Interviewer: The target is a DUF6894 domain-containing protein from Methylobacterium: MPRYYFDVQNGDMVCDDRGTECPDLNGVKRHMKELIASLIWNTIQSHRDQLVCRILVRDQNGNVIYMSAVSYNGAWVDFSTRAA

The starting nanobody, numbered sequentially along its chain, is: QVQLAETGGGLVQPGGARTLSCAASESTLRFLRMGWYRQAPGKPRELVAEIGRKGRTNYGDSLKGRFTISRDNAANTVNLQMNNLAPEDTALYYCNAEFVDFVRRLDYWGQGTQVTVSS

Predicted starting complex, target first:
């Protein structure tokens, strides 16, 4: 079963040395979903409203075959009249 | 500091069954995946089973059908049901939890629980 590596990049690269066996590209996307959920969960649990990163999927030859850009940006909205 | 506590090891007769449990000190929703690895004397550590956040499972070669991994997020546990055990299943079984954020990637490991299948 093919193995793919899911690196997370936000300026610096957090390399995936473990990898994940995925039978096909649908498997890659399923793992991507779980990775994104983990990144967002851990960002929110750290009291951060900002997450901007890329996930780069490498095959066993080191070739990047898929990329996803992830952003989560929260802000409080003030309903009272602002000055200006 | 994540702590993983394995229970359920021990001596088992051939053909027998055993359930291992791993209790995490923090919410299991923090982890990309959790799983069980095993290591027999003189052999490299190998994957037994792993389970993702939404319950997707993966098993080591030839273990599917005999071994079943499950998770209980409310109890913060991951369990391994092992059936039809044979002497070659004798090993130290380790719980693993993989943490990933945009800064670092970490693996947490338990101390291991011994499963011994009598020959």

Designer: Every structure and binding outcome here is a prediction from a modeled interface, not a measurement.

Interviewer: Would Lys54Tyr+Glu98Asp+Asp101Lys bind better or worse than the starting design?

Designer: Far worse, by prediction, so the start remains the parent. Tyr54 in CDR2 gains contact with the target's Lys33, Glu34 and Ala37. In CDR3, Asp98 keeps the salt bridge to target Arg18, and Lys101 hydrogen-bonds to target Ser46. Binder Phe102 leaves target Asn10, but that hardly explains the drop.

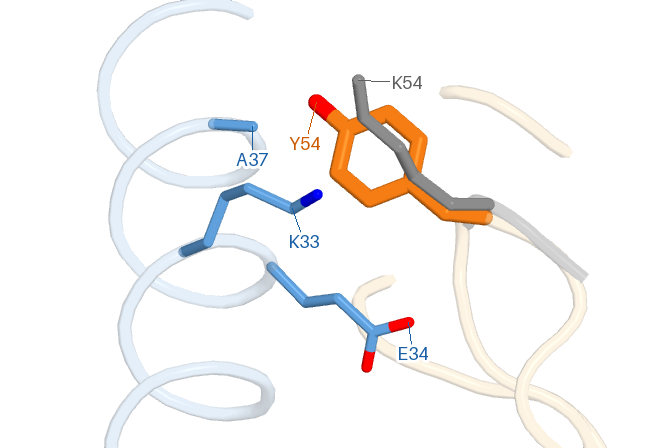
Lys54Tyr beside target Lys33, Glu34 and Ala37, with the old side chain gray, the new one orange and target residues blue. Each close-up shows one of several predicted models, with close polar atoms joined by dashes; the description keeps to bonds found in a majority of the models.

Interviewer: What does Leu29Val+Glu50Lys+Arg53Ser do to binding?

Designer: It sharply weakens predicted binding, leaving no reliable bound arrangement. In the parent, Leu29 in CDR1 rests against target Trp41, Arg53 lies over target Ala37 and Ser38, and Glu50 pairs with target Arg18. Lysine there may repel that arginine.

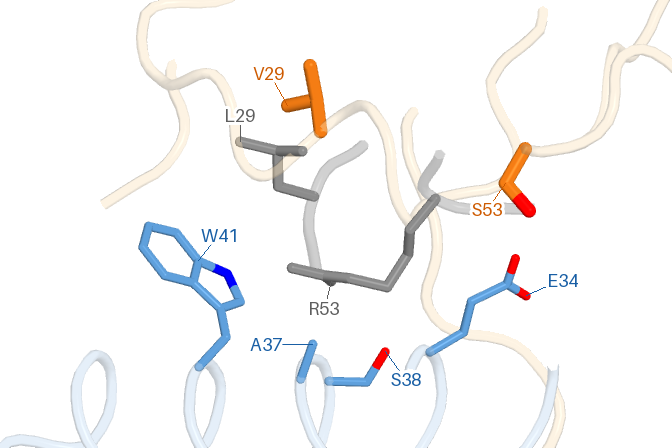
Arg53Ser and Leu29Val with target Glu34, Ala37, Ser38 and Trp41.

Interviewer: Is Arg105Leu+Asp107Tyr predicted to bind more strongly?

Designer: No, it appears to bind more weakly. Arg105 in CDR3 hydrogen-bonds to the target's Phe6 backbone and pairs with its Asp16, and leucine can do neither. Tyr107 hydrogen-bonds to target Asp17 but gives up the salt bridge to Arg18. Losing both charge pairs is the likely cost.

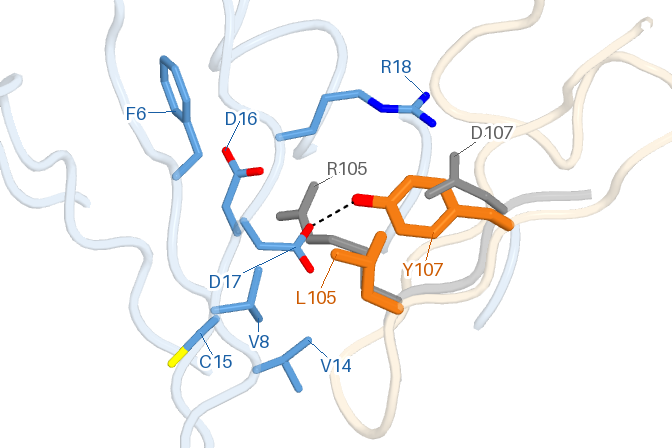
Arg105Leu and Asp107Tyr near target Phe6, Asp16, Asp17 and Arg18.

Interviewer: Is binding worse or better with Phe99Pro+Arg105Lys+Asp107Asn?

Designer: Much worse in the model. Pro99 loses phenylalanine's contact with target Asn42, and neutral Asn107 only grazes target Arg18. Lys105 bonds to the target's Cys15 backbone instead of Phe6 and Asp16, so keeping the positive charge does not preserve arginine's contacts.

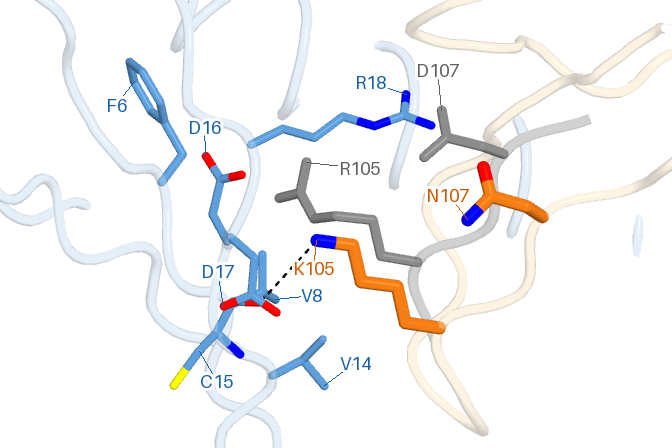
Arg105Lys and Asp107Asn near target Phe6, Cys15, Asp16 and Arg18.

Interviewer: How would you classify Lys54Leu+Val103Arg: enhancing, neutral or detrimental?

Designer: Enhancing, by prediction, and this design becomes the parent. Lys54 hardly reaches the target, whereas leucine settles against Lys33, Glu34 and Ala37 on its helix and bonds to Glu34 through the backbone. Arg103 only brings a like charge near target Arg48. Leucine seems the likelier contributor, though tyrosine makes similar contacts in a losing design.

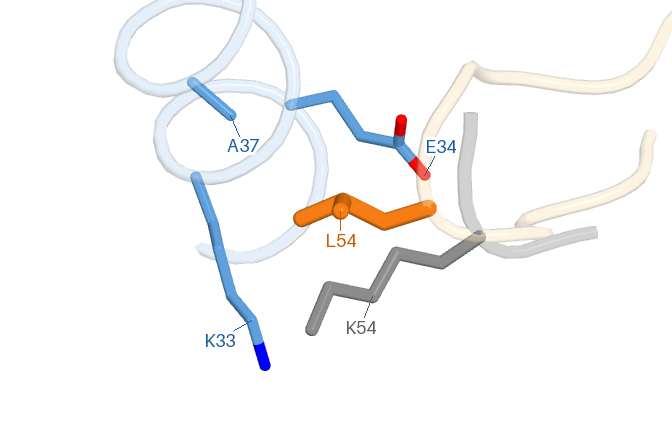
Lys54Leu with target Lys33, Glu34 and Ala37.

Interviewer: Would Leu32Met+Arg53Ser+Arg105Lys bind better or worse than this new parent?

Designer: The prediction is far worse, with no trustworthy placement of the binder. The mutations disturb Leu32, nestled among target His31, Glu34, Leu35 and Ser38, along with Arg53 on the same helix and Arg105 at the Phe6 backbone. Both designs with Ser53 fail this way, hinting that the position needs more bulk.

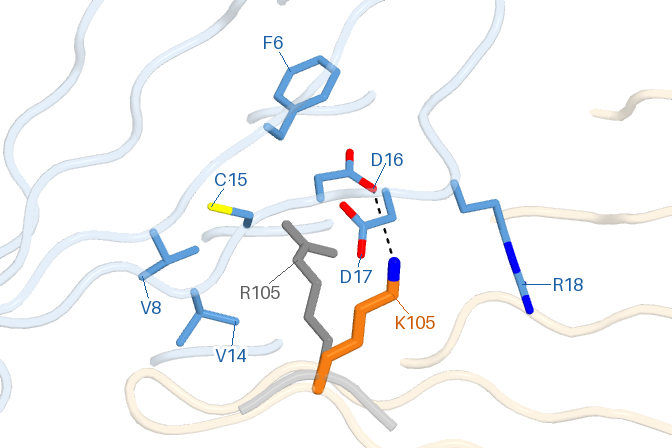
Arg105Lys near target Phe6, Val14 and Asp16.

Interviewer: What does Val100Met+Arg105Trp+Asp107Tyr do to binding?

Designer: It weakens modeled binding. Met100 reaches target Val8, Val14 and Leu39 but loses valine's backbone bond to Asn42. Trp105 bonds to the target's Cys15 backbone rather than Phe6, and Tyr107 touches Arg18 without a salt bridge. The added hydrophobic contact apparently cannot repay those polar losses.

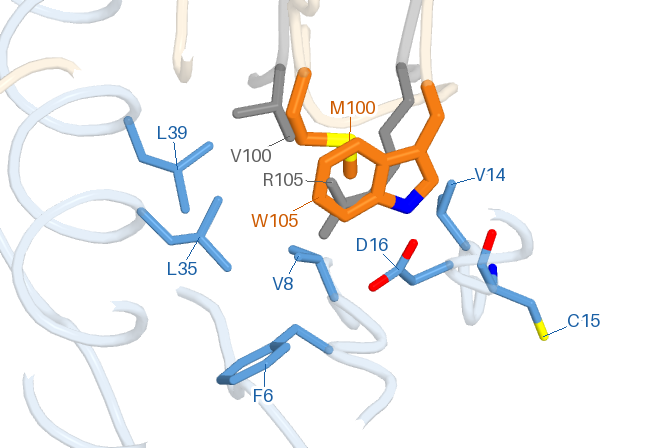
Arg105Trp and Val100Met among target Phe6, Val8, Val14, Cys15 and Leu39.

Interviewer: Is Leu29Asn+Arg53Ile+Arg105Tyr predicted to bind more strongly?

Designer: Yes, it appears to, and it becomes the parent. Asn29 adds hydrogen bonds to target Trp41. Ile53 loses a backbone bond to target Glu34 but covers the helix from there to Trp41. Tyr105 keeps the bond to the target's Phe6 backbone while its ring lies along Val14, Cys15 and Asp16. Any of the three could be responsible.

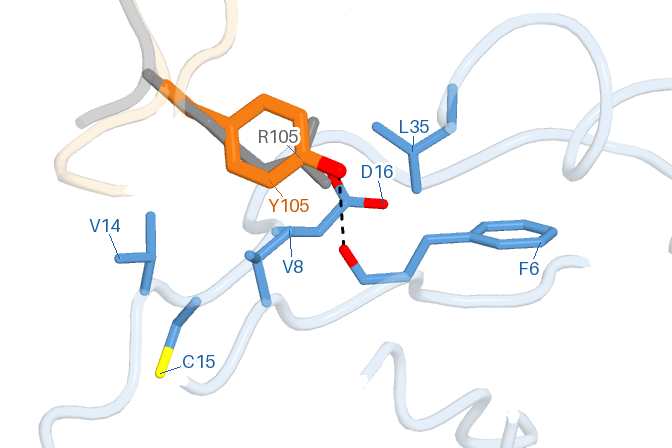
Arg105Tyr with target Phe6, Val14, Cys15 and Asp16.

Interviewer: Is binding worse or better with Arg33Gln+Glu98Asn+Tyr105Trp?

Designer: Far worse, the model says. Gln33 in CDR1 drops arginine's hydrogen bonds to target Gly19 and Thr20, and Asn98 cannot form a salt bridge with target Arg18. Trp105 again swaps target Phe6 for Cys15, suggesting that an aromatic ring alone is not enough.

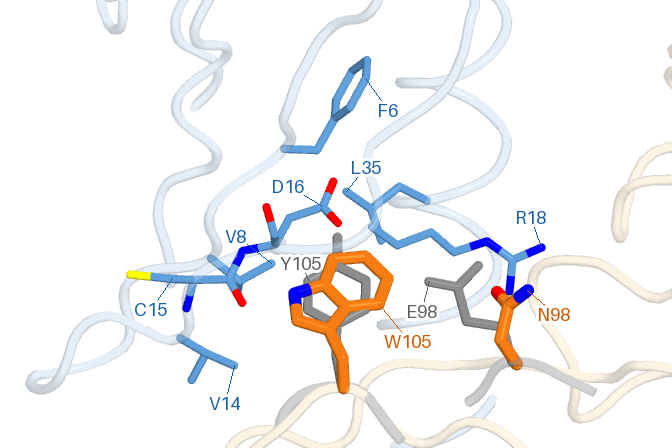
Tyr105Trp and Glu98Asn near target Phe6, Cys15, Asp16 and Arg18.

Interviewer: Is Leu54Tyr+Asn96Ala+Asp107Ser enhancing, neutral or detrimental?

Designer: Detrimental to predicted affinity. Tyr54 covers the same patch as leucine but lacks its backbone bond to target Glu34. Ala96 and Ser107 both let go of target Arg18, removing a hydrogen bond and a salt bridge. Binder Glu50 pairs with that arginine, apparently without making up the difference.

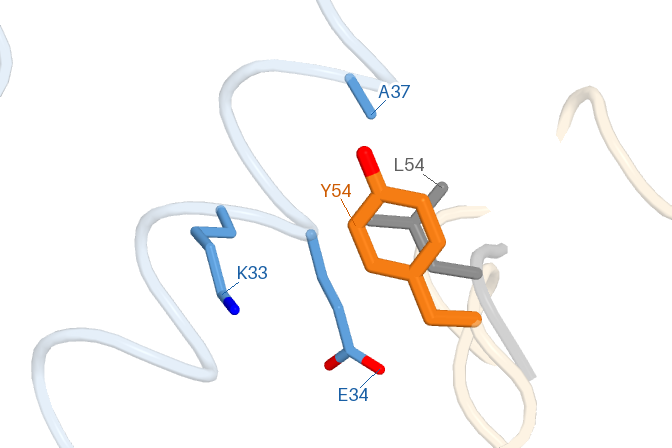
Leu54Tyr against target Lys33, Glu34 and Ala37.

Interviewer: Would Gly52Pro+Ile53Trp bind better or worse than the parent?

Designer: Worse, as modeled. Pro52 gains contact with target Glu34 while Trp53 loses it, and the binder's neighboring Leu54 comes away from target Lys33 and Ala37. A rigid residue beside a bulky one may keep CDR2 from fitting the helix.

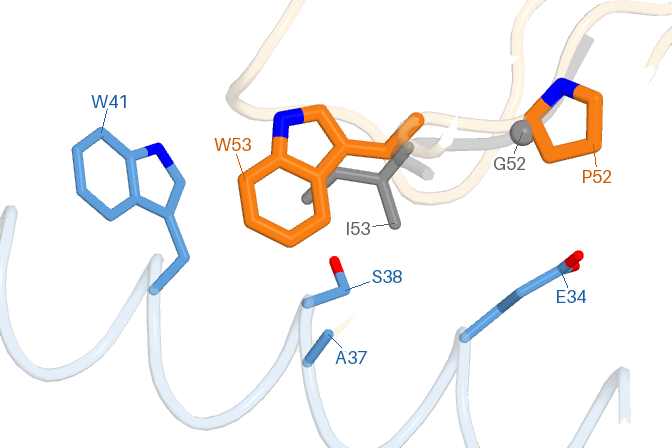
Ile53Trp and Gly52Pro with target Glu34, Ala37, Ser38 and Trp41.

Interviewer: What does Arg33Lys+Asn96His+Arg103Phe do to binding?

Designer: It greatly weakens predicted binding. Lys33 fails to reproduce arginine's bonds to target Gly19 and Thr20. His96 touches target Arg18 without asparagine's hydrogen bond, and binder Glu98 loses its salt bridge there. Position 103 stays peripheral, so the damage probably centers on this target loop.

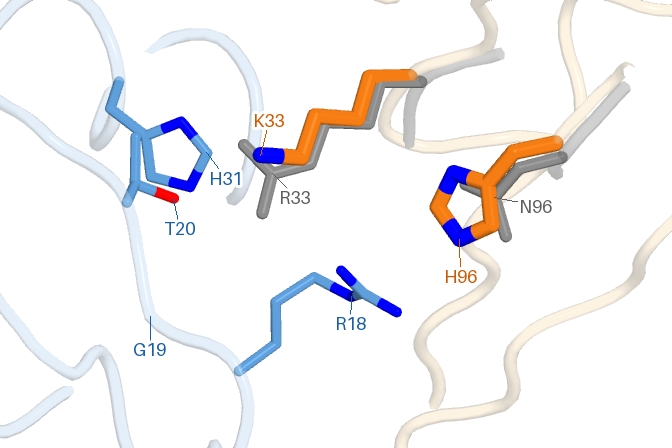
Arg33Lys and Asn96His near target Arg18, Gly19 and Thr20.

Interviewer: Is Gly52Leu+Arg104Ala+Tyr105Arg predicted to bind more strongly?

Designer: No, it appears comparable, and the parent stays. Leu52 adds contact with target Glu34, and position 104 only skims target Val14 either way. Arg105 keeps the Phe6 backbone bond and trades some of tyrosine's surface contact for a salt bridge to target Asp16, plausibly an even exchange.

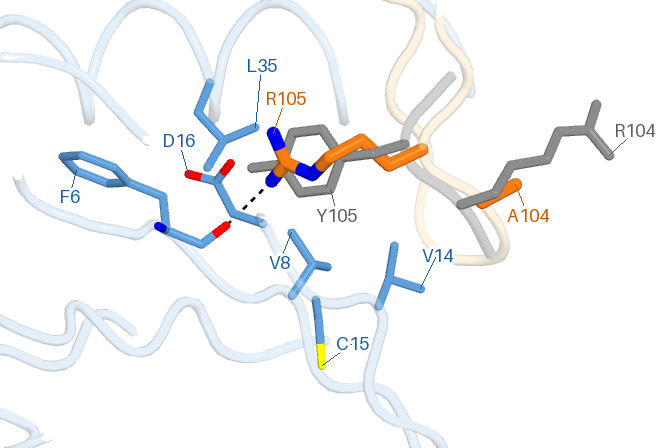
Tyr105Arg and Arg104Ala near target Phe6, Val14 and Asp16.

Interviewer: Is binding worse or better with Arg33Ser+Phe102Pro+Tyr105Asp?

Designer: The computed result is far worse. Ser33 loses the bonds to target Gly19 and Thr20. Pro102 still touches target Leu51 but gives up Arg48 and the backbone bond to Asn10. Asp105 abandons target Phe6 and puts a negative charge beside Asp16, where repulsion is likely.

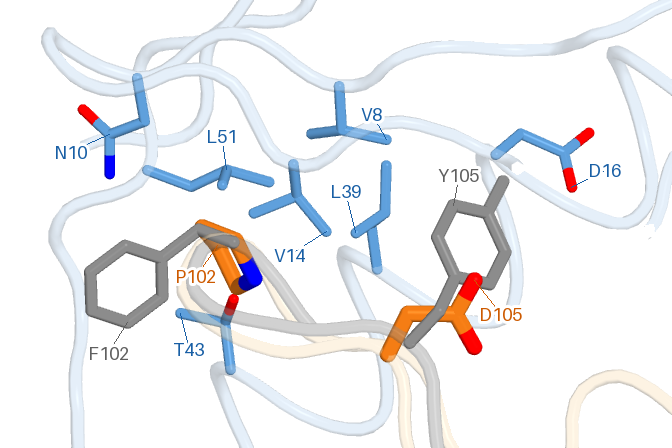
Phe102Pro and Tyr105Asp near target Asn10, Asp16, Leu39 and Leu51.

Interviewer: How would you classify Leu54Lys+Val100Leu+Arg103Leu?

Designer: As strongly detrimental in the prediction. Lys54 loses contact with target Lys33, but Leu100 keeps valine's contacts and adds target Val8, while Leu103 stays at the margin. These small changes do not explain so large a fall.

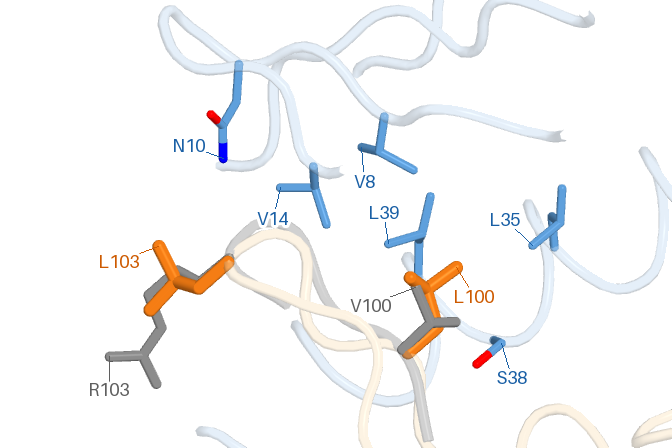
Val100Leu and Arg103Leu near target Val8, Val14, Leu35 and Leu39.

Interviewer: Would Leu32Phe+Arg56Ser+Arg103Ile bind better or worse than the parent?

Designer: It is expected to bind far worse. Ser56 in CDR2 loses arginine's salt bridge to target Glu34 and its contact with target Arg30. Phe32 meets the same residues as leucine, though it might crowd them, and Ile103 hardly engages. The missing salt bridge is the most visible suspect.

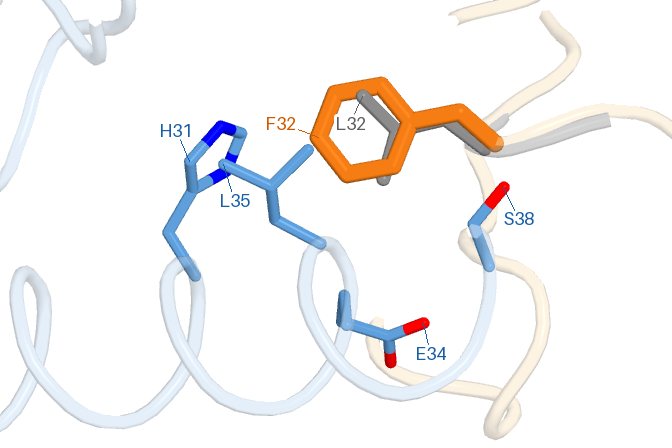
Leu32Phe among target His31, Glu34, Leu35 and Ser38.

Interviewer: What does Arg30Asp+Gly52Lys+Arg104Ala do to binding?

Designer: It strengthens predicted binding, so all three mutations are kept. Where glycine offers no side chain, Lys52 forms a salt bridge with target Glu34 and a hydrogen bond with His31. The binder's Asp30 gains a hydrogen bond to target Trp41 and keeps the backbone bond to Asn42. Ala104 remains peripheral, so the other two probably matter more.

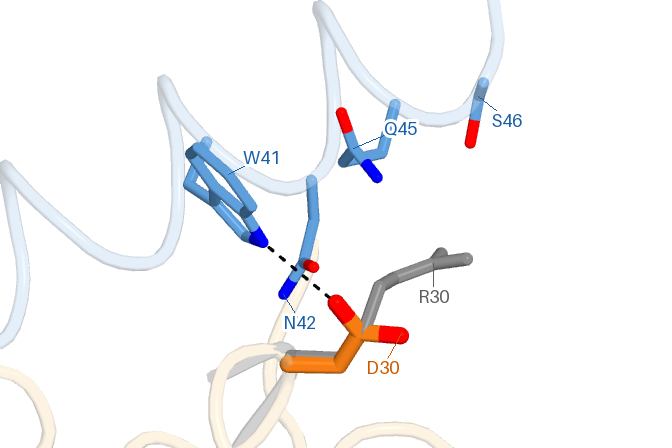
Arg30Asp near target Trp41, Asn42 and Gln45.

Interviewer: Which design is best overall?

Designer: That one, which is predicted to bind far better than the start through a confidently modeled interface. It carries Leu29Asn+Arg30Asp+Gly52Lys+Arg53Ile+Lys54Leu+Val103Arg+Arg104Ala+Arg105Tyr.

Its sequence is: QVQLAETGGGLVQPGGARTLSCAASESTNDFLRMGWYRQAPGKPRELVAEIKILGRTNYGDSLKGRFTISRDNAANTVNLQMNNLAPEDTALYYCNAEFVDFRAYLDYWGQGTQVTVSS

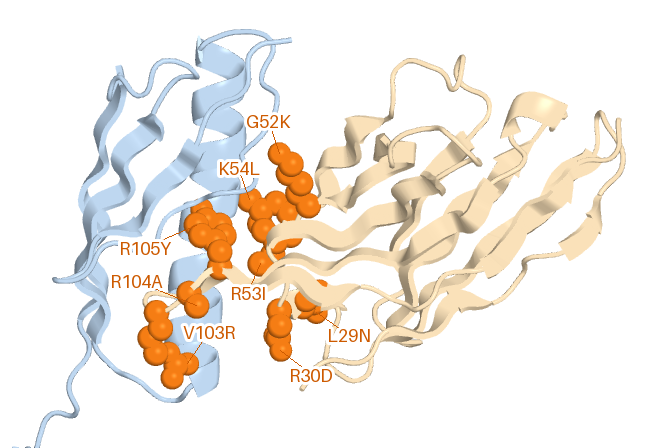
The whole final complex, with the target pale blue, the binder pale orange and side chains that differ from the start as orange spheres.

Interviewer: What does this target want from a binder?

Designer: Since the mutations always come in groups, individual preferences are inferences. Along the target's helix, the predictions favor medium-sized hydrophobic side chains at binder positions 32, 53 and 54, positive Lys52 and Arg56 facing target Glu34, and hydrogen-bonding residues at 29 and 30 beside target Trp41.

Around target Arg18, they favor keeping the binder's acidic Glu50, Glu98 and Asp107, with Asn96 as a hydrogen-bond partner and Arg33 reaching target Gly19 and Thr20. Binder position 105 does best with tyrosine or arginine, both of which bond to the target's Phe6 backbone, and the binder's Phe99, Val100 and Phe102 are worth retaining.

They argue against stripping partners from target Arg18, replacing binder Arg33, shrinking position 53 to serine, placing an acid beside target Asp16, or putting proline at the loop positions tried. Extra bulk that comes at the price of a hydrogen bond or salt bridge tends not to pay.